Interviewer: A glutamine sits among the hydrophobic side chains of a strand-rich patch on our target, a HlyD family secretion protein from Pseudomonadota.

The target sequence, possibly a single domain, is: RFANPDSLLLPGMFVRVVAPQSVVPNAILAPQTGISRDPKGNATALVVNRANKVERRTVTAAQAIGDRWLITSGLKAGDRLIVEGTDKVQPNDSVKPVPVGQPASAQSAK

The starting binder is a nanobody, numbered sequentially along its chain: QVQLVESGGGLVQAGGSLRLSCAASGSIFNILAMGWYRQAPGKQRELVAAILSSGETIYADSVKGRFTLSRDNAKNTVYLQMNSLKPEDTAVYYCNVYADSNYWGQGTQVTVSS

The predicted pose of the binder on its target:
Amino acid sequence: RFANPDSLLLPGMFVRVVAPQSVVPNAILAPQTGISRDPKGNATALVVNRANKVERRTVTAAQAIGDRWLITSGLKAGDRLIVEGTDKVQPNDSVKPVPVGQPASAQSAK
Amino acid sequence: QVQLVESGGGLVQAGGSLRLSCAASGSIFNILAMGWYRQAPGKQRELVAAILSSGETIYADSVKGRFTLSRDNAKNTVYLQMNSLKPEDTAVYYCNVYADSNYWGQGTQVTVSS
């Protein structure tokens, strides 16, 4: 078996991500499409770590503001939040993150 | 705990302008977001504009380019400058402050006549 330096044989998946703005202190807006609920009702998010692997985070989604959640814990500036492809990946999967080229206005009238 | 004082509503002709203000007072620490929502008769309350403690703003698509939200941190006051008003902007406008919980103002009527 030959080593394959390209990932053509790997189950890599493309996901779309946003990096929340750097903010002073304790509030981040995250697209609601990037926030889910676990069976206990806790808000969760999937982020891509420095190794391009998926991590699940428990977050505090304090309030919906338009098509965003006000996140007060669990995410920080610079985190790469998965907003598309969340149903296709699991924690610890390797992914190819693609920055969102279409802001929320393409998805929502309100 | 938190008291919200709204002002600036009224009757205006289409194409005109109004400026709403909302001052938050009381036990006001750790305000995370301030903004405005509106509710027209027979419709659900909808976001107009909000500003986070970071200074980040979000606007409803229907008001982008016409409305401007600004904040005076020293006075814990937000202002909504509403330009190029249309009859569909007619609604009760509510100030909203999120801190330890959600606080809402009493609402101020904005009426835009054609």

How do they meet?

Designer: The structures and binding effects here are all computed, and would need checking by experiment. That glutamine is target Q63, which hydrogen bonds with N96 and N102 in the binder's CDR3. Binder Y98 lies against target A62, Q63 and L70, and L32 in CDR1 also meets L70. In CDR2, L52 contacts target L29 and L70, E56 rests on target L29, and I58 lies against target I65 and R68. Framework L47 also touches I65.

Interviewer: What does N to H at position 96 of the binder do?

Designer: The mutant ranks lower, so N96 stays. The asparagine hydrogen bonds to target Q63, and a bulkier ring may not reproduce that geometry. This is an inference, because the mutant has no reliable placement on the target.

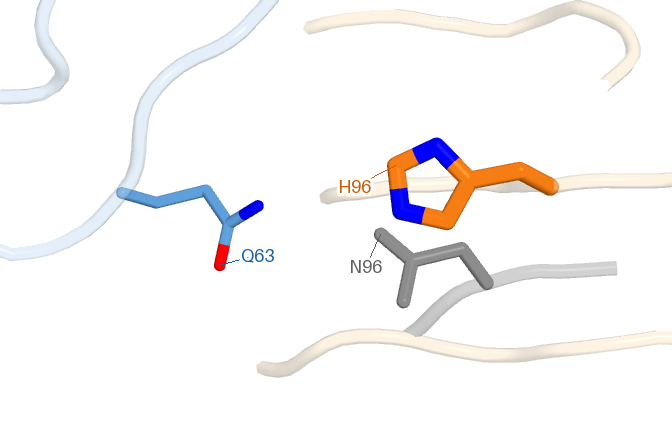
N to H at position 96 beside target Q63, with the old side chain gray, the new one orange and the target blue. Only one of the repeated predictions is pictured each time, with dashes for its possible hydrogen bonds; some don't hold up in repeat predictions, and the text doesn't count them.

Interviewer: And Y to L at position 98?

Designer: The modelled interaction gets weaker. Tyrosine spreads across target A62, Q63 and L70, a surface that leucine may be too small to cover, although the mutant's pose is uncertain.

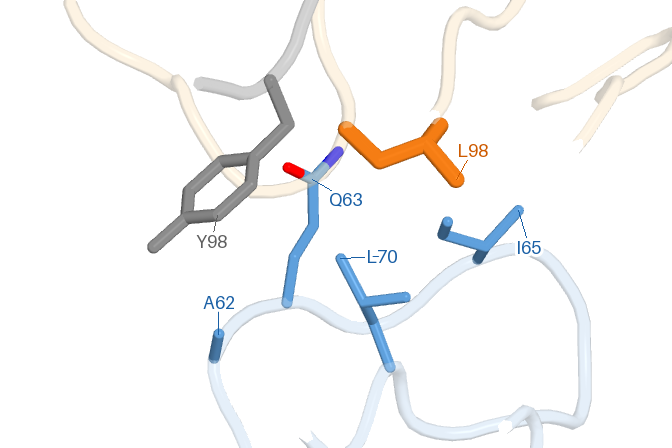
Y to L at position 98, overlaid on the earlier pose, with target A62, Q63, I65 and L70.

Interviewer: What about S to N at position 54 with Y to G at position 98?

Designer: The pair is predicted to be deleterious. S54, in CDR2, only grazes target V24, whereas glycine removes the whole ring that covers target A62, Q63 and L70. I suspect the missing ring, but no dependable pose emerges and this mutant cannot separate the effects.

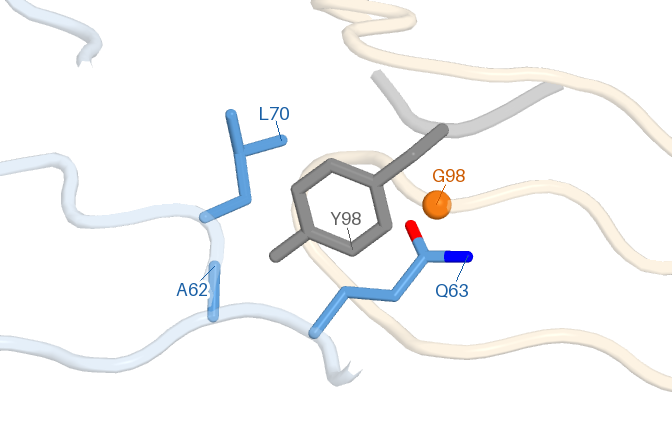
Y to G at position 98, with target A62, Q63 and L70.

Interviewer: And S to N at position 54 alone?

Designer: It is predicted to be neutral, and is not kept. Serine's marginal contact with target V24 seems to matter little, which points to glycine as the problem in the previous pair. This pose is uncertain too, so an uncertain pose need not mean a lower rank.

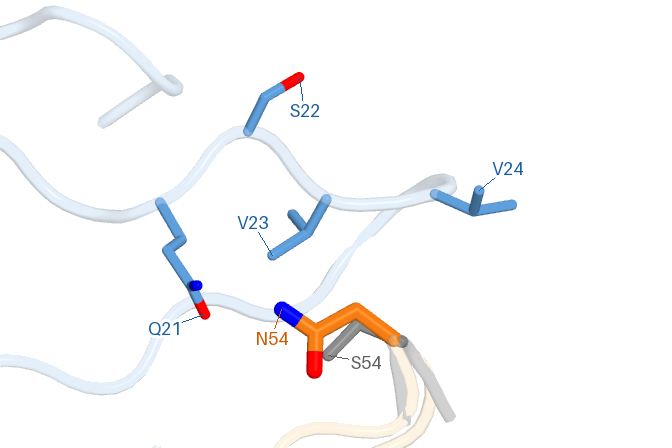
S to N at position 54, overlaid on the earlier pose, with target Q21, S22, V23 and V24.

Interviewer: How does L to Y at position 52 fare?

Designer: It ranks lower. Leucine makes a hydrophobic contact with target L29 and L70. A longer ring with a polar tip may fit there poorly, though the model cannot place this mutant with confidence.

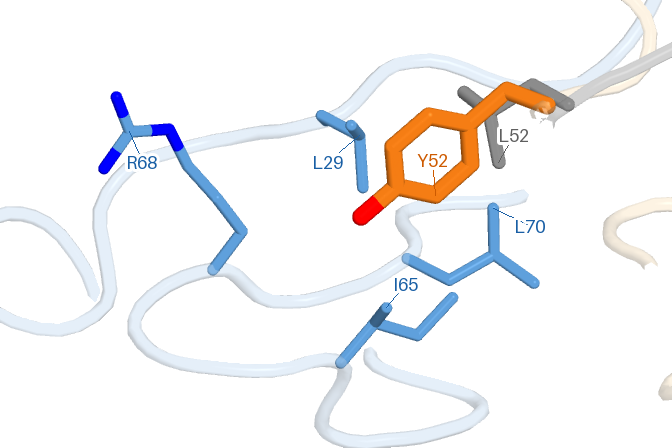
L to Y at position 52, overlaid on the earlier pose, with target L29, I65, R68 and L70.

Interviewer: What about I to Y at position 58 with Y to R at position 98?

Designer: Together they are predicted to be damaging. The mutations replace the isoleucine against target I65 and R68 and the ring over target A62, Q63 and L70. A charge beside L70 could be costly, but the new contacts are unresolved and either mutation may be responsible.

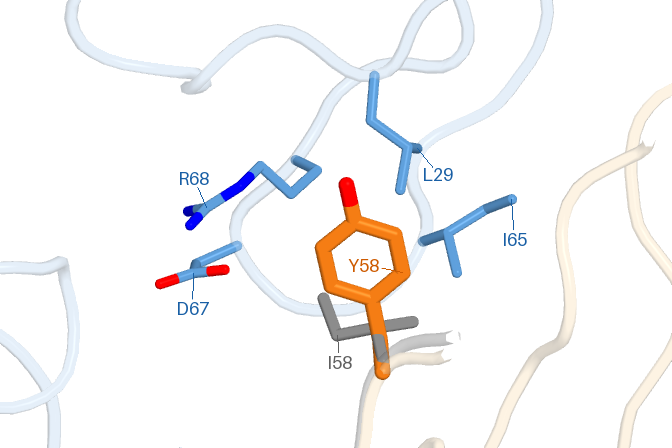
I to Y at position 58, overlaid on the earlier pose, with target L29, I65, D67 and R68.

Interviewer: And E to G at position 56?

Designer: The modelled interaction weakens, leaving the starting nanobody as the best design so far. Glycine removes the side chain resting on target L29 and may loosen CDR2. There is no trustworthy pose to test either explanation.

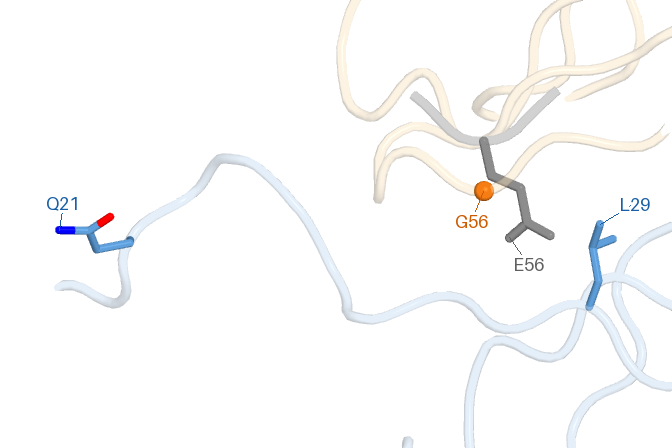
E to G at position 56, with target Q21 and L29.

Interviewer: What comes of F to S at position 29 with I to W at position 58?

Designer: This mutant ranks higher, and both mutations carry forward. Binder position 29, in CDR1, has no steady contact before or after. W58 lies against target I65 and G66, where isoleucine meets I65 and R68. Glycine leaves its backbone exposed, which may suit a broad, flat ring.

Elsewhere, framework Y37 gains a hydrogen bond to target Q63, while binder L52 leaves target L70 and binder E56 leaves target L29. Tryptophan is the plausible cause, but its effect is not isolated.

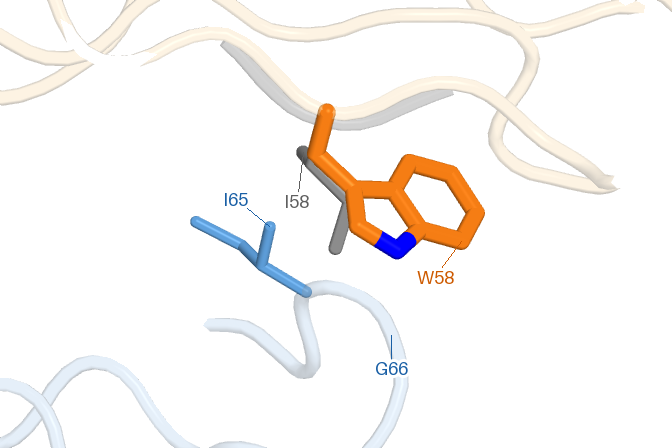
I to W at position 58, with the old binder overlaid on the new pose, beside target I65 and G66.

Interviewer: What does A to T at position 33 do?

Designer: The modelled interaction gets much stronger, making this the best design so far. Alanine at this CDR1 position only brushes target Q63 and L70, whereas threonine hydrogen bonds to Q63. The likely benefit is a polar partner for the glutamine's amide, supplied with little extra bulk.

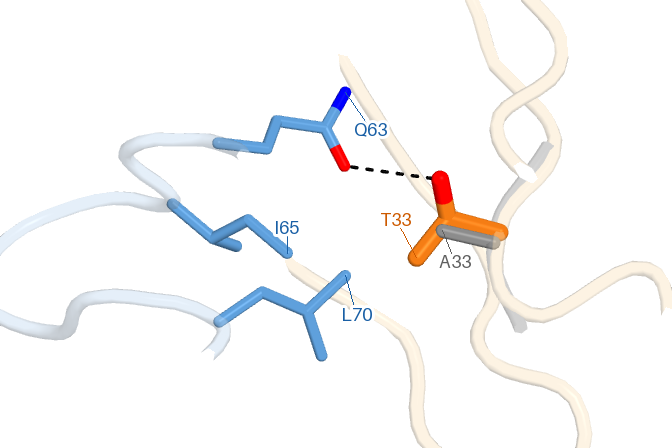
A to T at position 33, with target Q63, I65 and L70.

Interviewer: And T to Y at position 33?

Designer: It ranks far lower, so T33 stays. Tyrosine also has a hydroxyl, but carries it much farther from the backbone. It probably cannot replace threonine's bond to target Q63 and may crowd the site, though no reliable pose shows this.

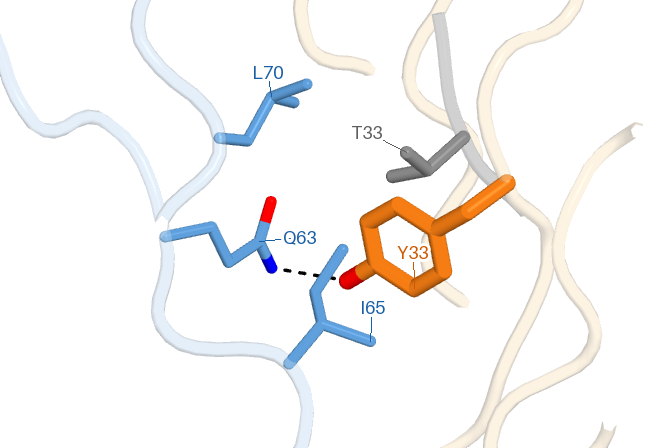
T to Y at position 33, with target Q63, I65 and L70.

Interviewer: How about L to W at position 32?

Designer: That is predicted to be deleterious. Leucine now sits against target A27 and L70, and tryptophan keeps those contacts while also reaching T72. The contacts don't explain the decline, but they show that touching more surface need not help.

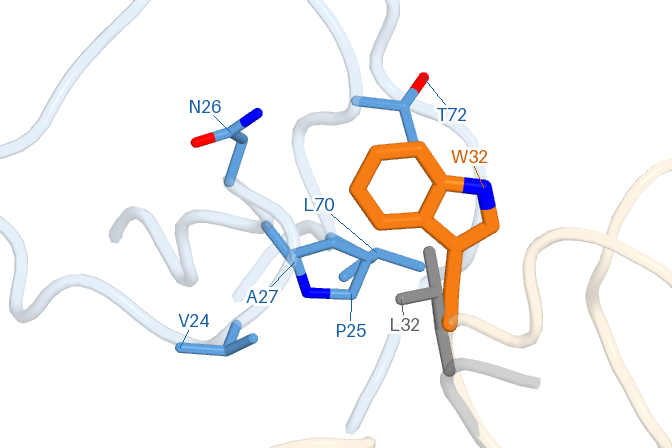
L to W at position 32, with target residues including A27, L70 and T72.

Interviewer: And L to S at position 32?

Designer: This also ranks lower. Serine still meets target L70 but loses A27. Taken with tryptophan, it suggests that the position prefers a hydrophobic side chain of moderate size.

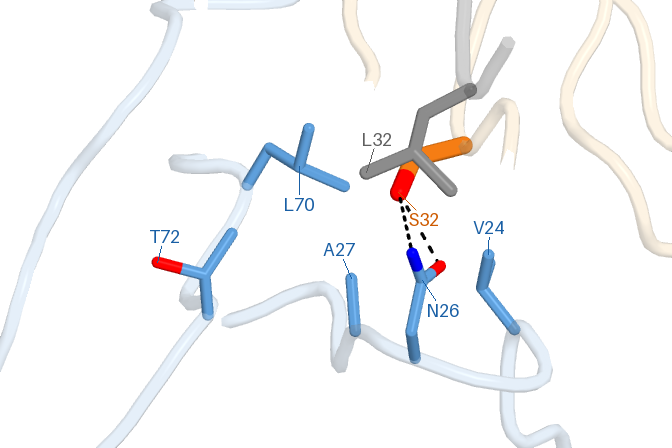
L to S at position 32, with target V24, N26, A27, L70 and T72.

Interviewer: What about W to I at position 58 with N to R at position 96?

Designer: The combination is predicted to be severely damaging. It removes the ring from target I65 and G66 and replaces a partner of target Q63 with a long, charged side chain. Both could hurt, but their shares are unknown and the mutant has no settled placement.

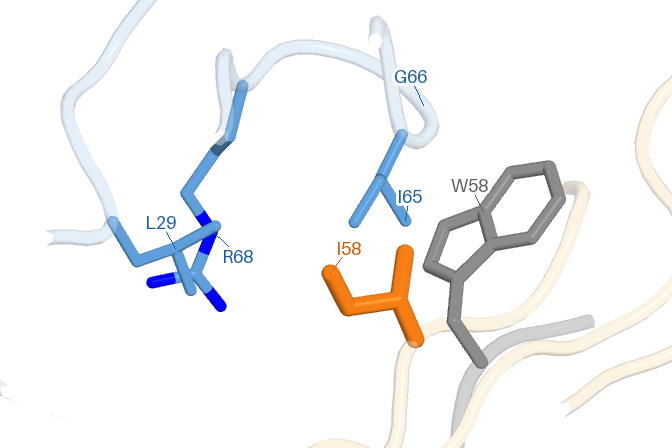
W to I at position 58, with target L29, I65, G66 and R68.

Interviewer: What about L to I at position 32 with N to H at position 102?

Designer: The pair is predicted to be advantageous and becomes the best design so far. I32 keeps leucine's contacts with target A27 and L70. Binder N102 by now only skims target A62 and Q63, whereas histidine hydrogen bonds to the A62 backbone and lies against Q63. Binder N96 loses its bond to Q63. Histidine's contacts may outweigh that loss, though isoleucine could contribute too.

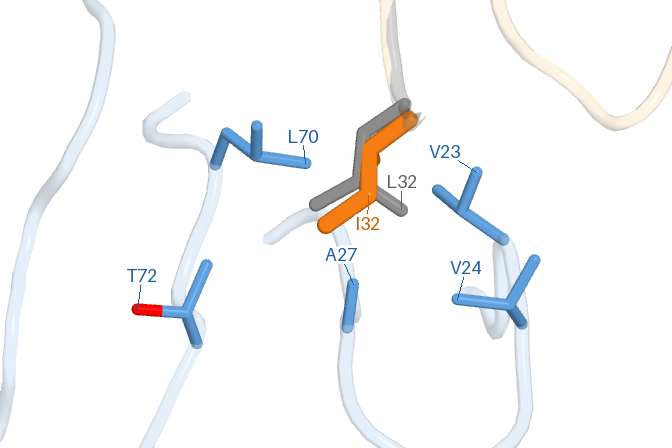
L to I at position 32, with target V23, V24, A27, L70 and T72.

Interviewer: And S to G at position 53 with E to N at position 56?

Designer: The modelled interaction gets weaker. Binder position 53 only grazes target V23 and V24 either way. E56 now hydrogen bonds to target Q21 and forms a salt bridge with target R68, while the shorter, uncharged asparagine merely brushes Q21.

Binder I32 gains contact with target V24, and binder S54 settles against target V23 with a hydrogen bond between their backbones. Losing glutamate's interactions may outweigh these gains, although glycine's flexibility could also be a cost.

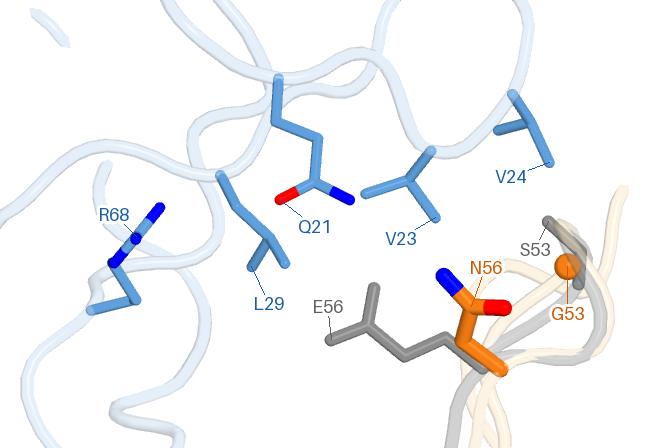
E to N at position 56 and S to G at position 53, with target Q21, V23, V24, L29 and R68.

Interviewer: How does S to T at position 54 fare?

Designer: It is predicted to be tolerated, with no real gain, so serine stays. Threonine turns a glancing contact with target V23 into a fuller one. As with asparagine earlier, the ranking seems insensitive to the change.

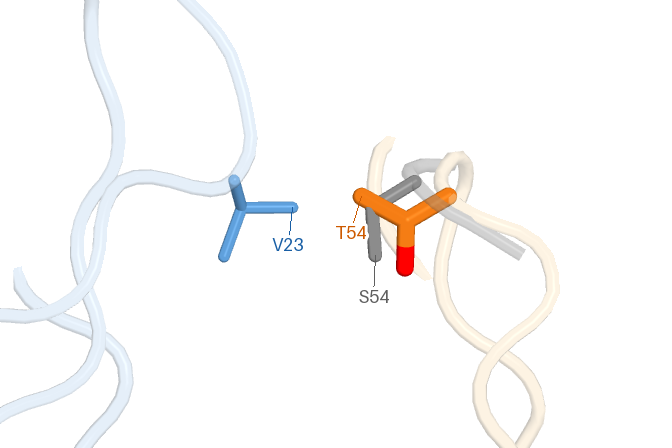
S to T at position 54, with target V23.

Interviewer: And A to S at position 99?

Designer: The mutant ranks about the same and is not carried forward. Neither side chain at this CDR3 position makes lasting contact with the target, which fits a neutral result.

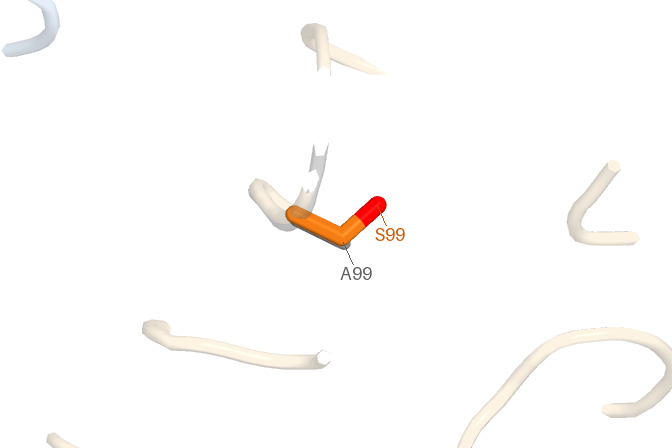
A to S at position 99, with no target residue close enough to draw.

Interviewer: What comes of E to A at position 56 with H to N at position 102?

Designer: It ranks lower. Alanine gives up the bond to target Q21 and the salt bridge with R68. Asparagine hydrogen bonds to target Q63 but lacks histidine's link to the A62 backbone. Binder N96 regains its bond to Q63 as binder Y37 loses its own. Every mutant that replaces E56 ranks lower, which suggests glutamate matters, though either mutation could contribute here.

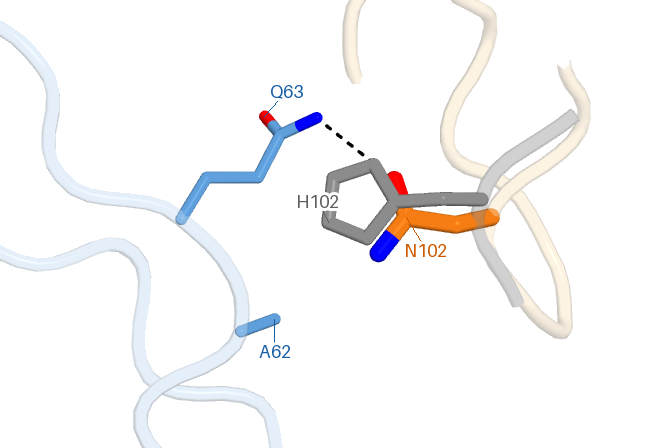
H to N at position 102, with target A62 and Q63.

Interviewer: And I to M at position 32 with W to H at position 58?

Designer: The modelled interaction weakens, so neither is kept. Methionine retains target A27 and L70 and adds V24 and T72. Histidine holds target I65 but loses G66. The smaller ring may cover too little, or methionine, like tryptophan at position 32, may reach farther without fitting better.

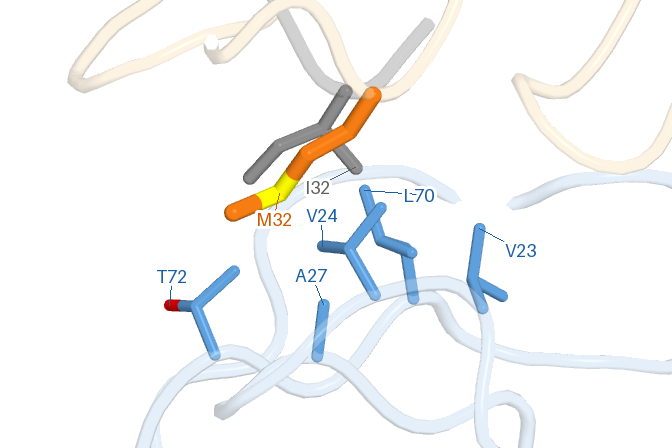
I to M at position 32, with target V23, V24, A27, L70 and T72.

Interviewer: Which design comes out best overall?

Designer: The one with F to S at position 29, L to I at position 32, A to T at position 33, I to W at position 58 and N to H at position 102. It ranks far higher than the start, with moderate confidence in its predicted interface.

Its sequence is: QVQLVESGGGLVQAGGSLRLSCAASGSISNIITMGWYRQAPGKQRELVAAILSSGETWYADSVKGRFTLSRDNAKNTVYLQMNSLKPEDTAVYYCNVYADSHYWGQGTQVTVSS

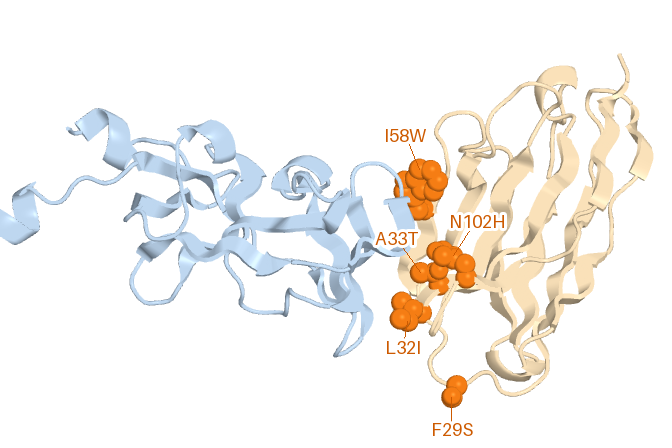
The final complex, with the target pale blue, the binder pale orange and the side chains that differ from the start as orange spheres.

Interviewer: So what does this target want from a binder?

Designer: The predictions favor polar partners around target Q63, with hydrophobic cover beside them. The clearest case is a small hydrogen-bonding side chain at binder position 33, where threonine alone gives a large predicted gain. Binder Y37 also bonds to Q63, and H102 lies against it while bonding to the target's A62 backbone.

Around that center, they favor a medium, branched hydrophobic residue at position 32 for target A27 and L70, and tyrosine at 98 over target A62, L70 and T72. Binder L47 covers target I65, and binder L52 covers target V23 and L29. A broad aromatic at 58 appears to suit target I65 and G66, as does glutamate at 56 for target Q21 and R68. The support for I32, W58 and H102 comes only from paired mutations.

Binder positions 54 and 99 tolerate the modest changes tried. The predictions argue against tyrosine at 33 or 52, very large or small polar residues at 32, bulkier replacements for N96, and giving up either the ring at 98 or the acid at 56.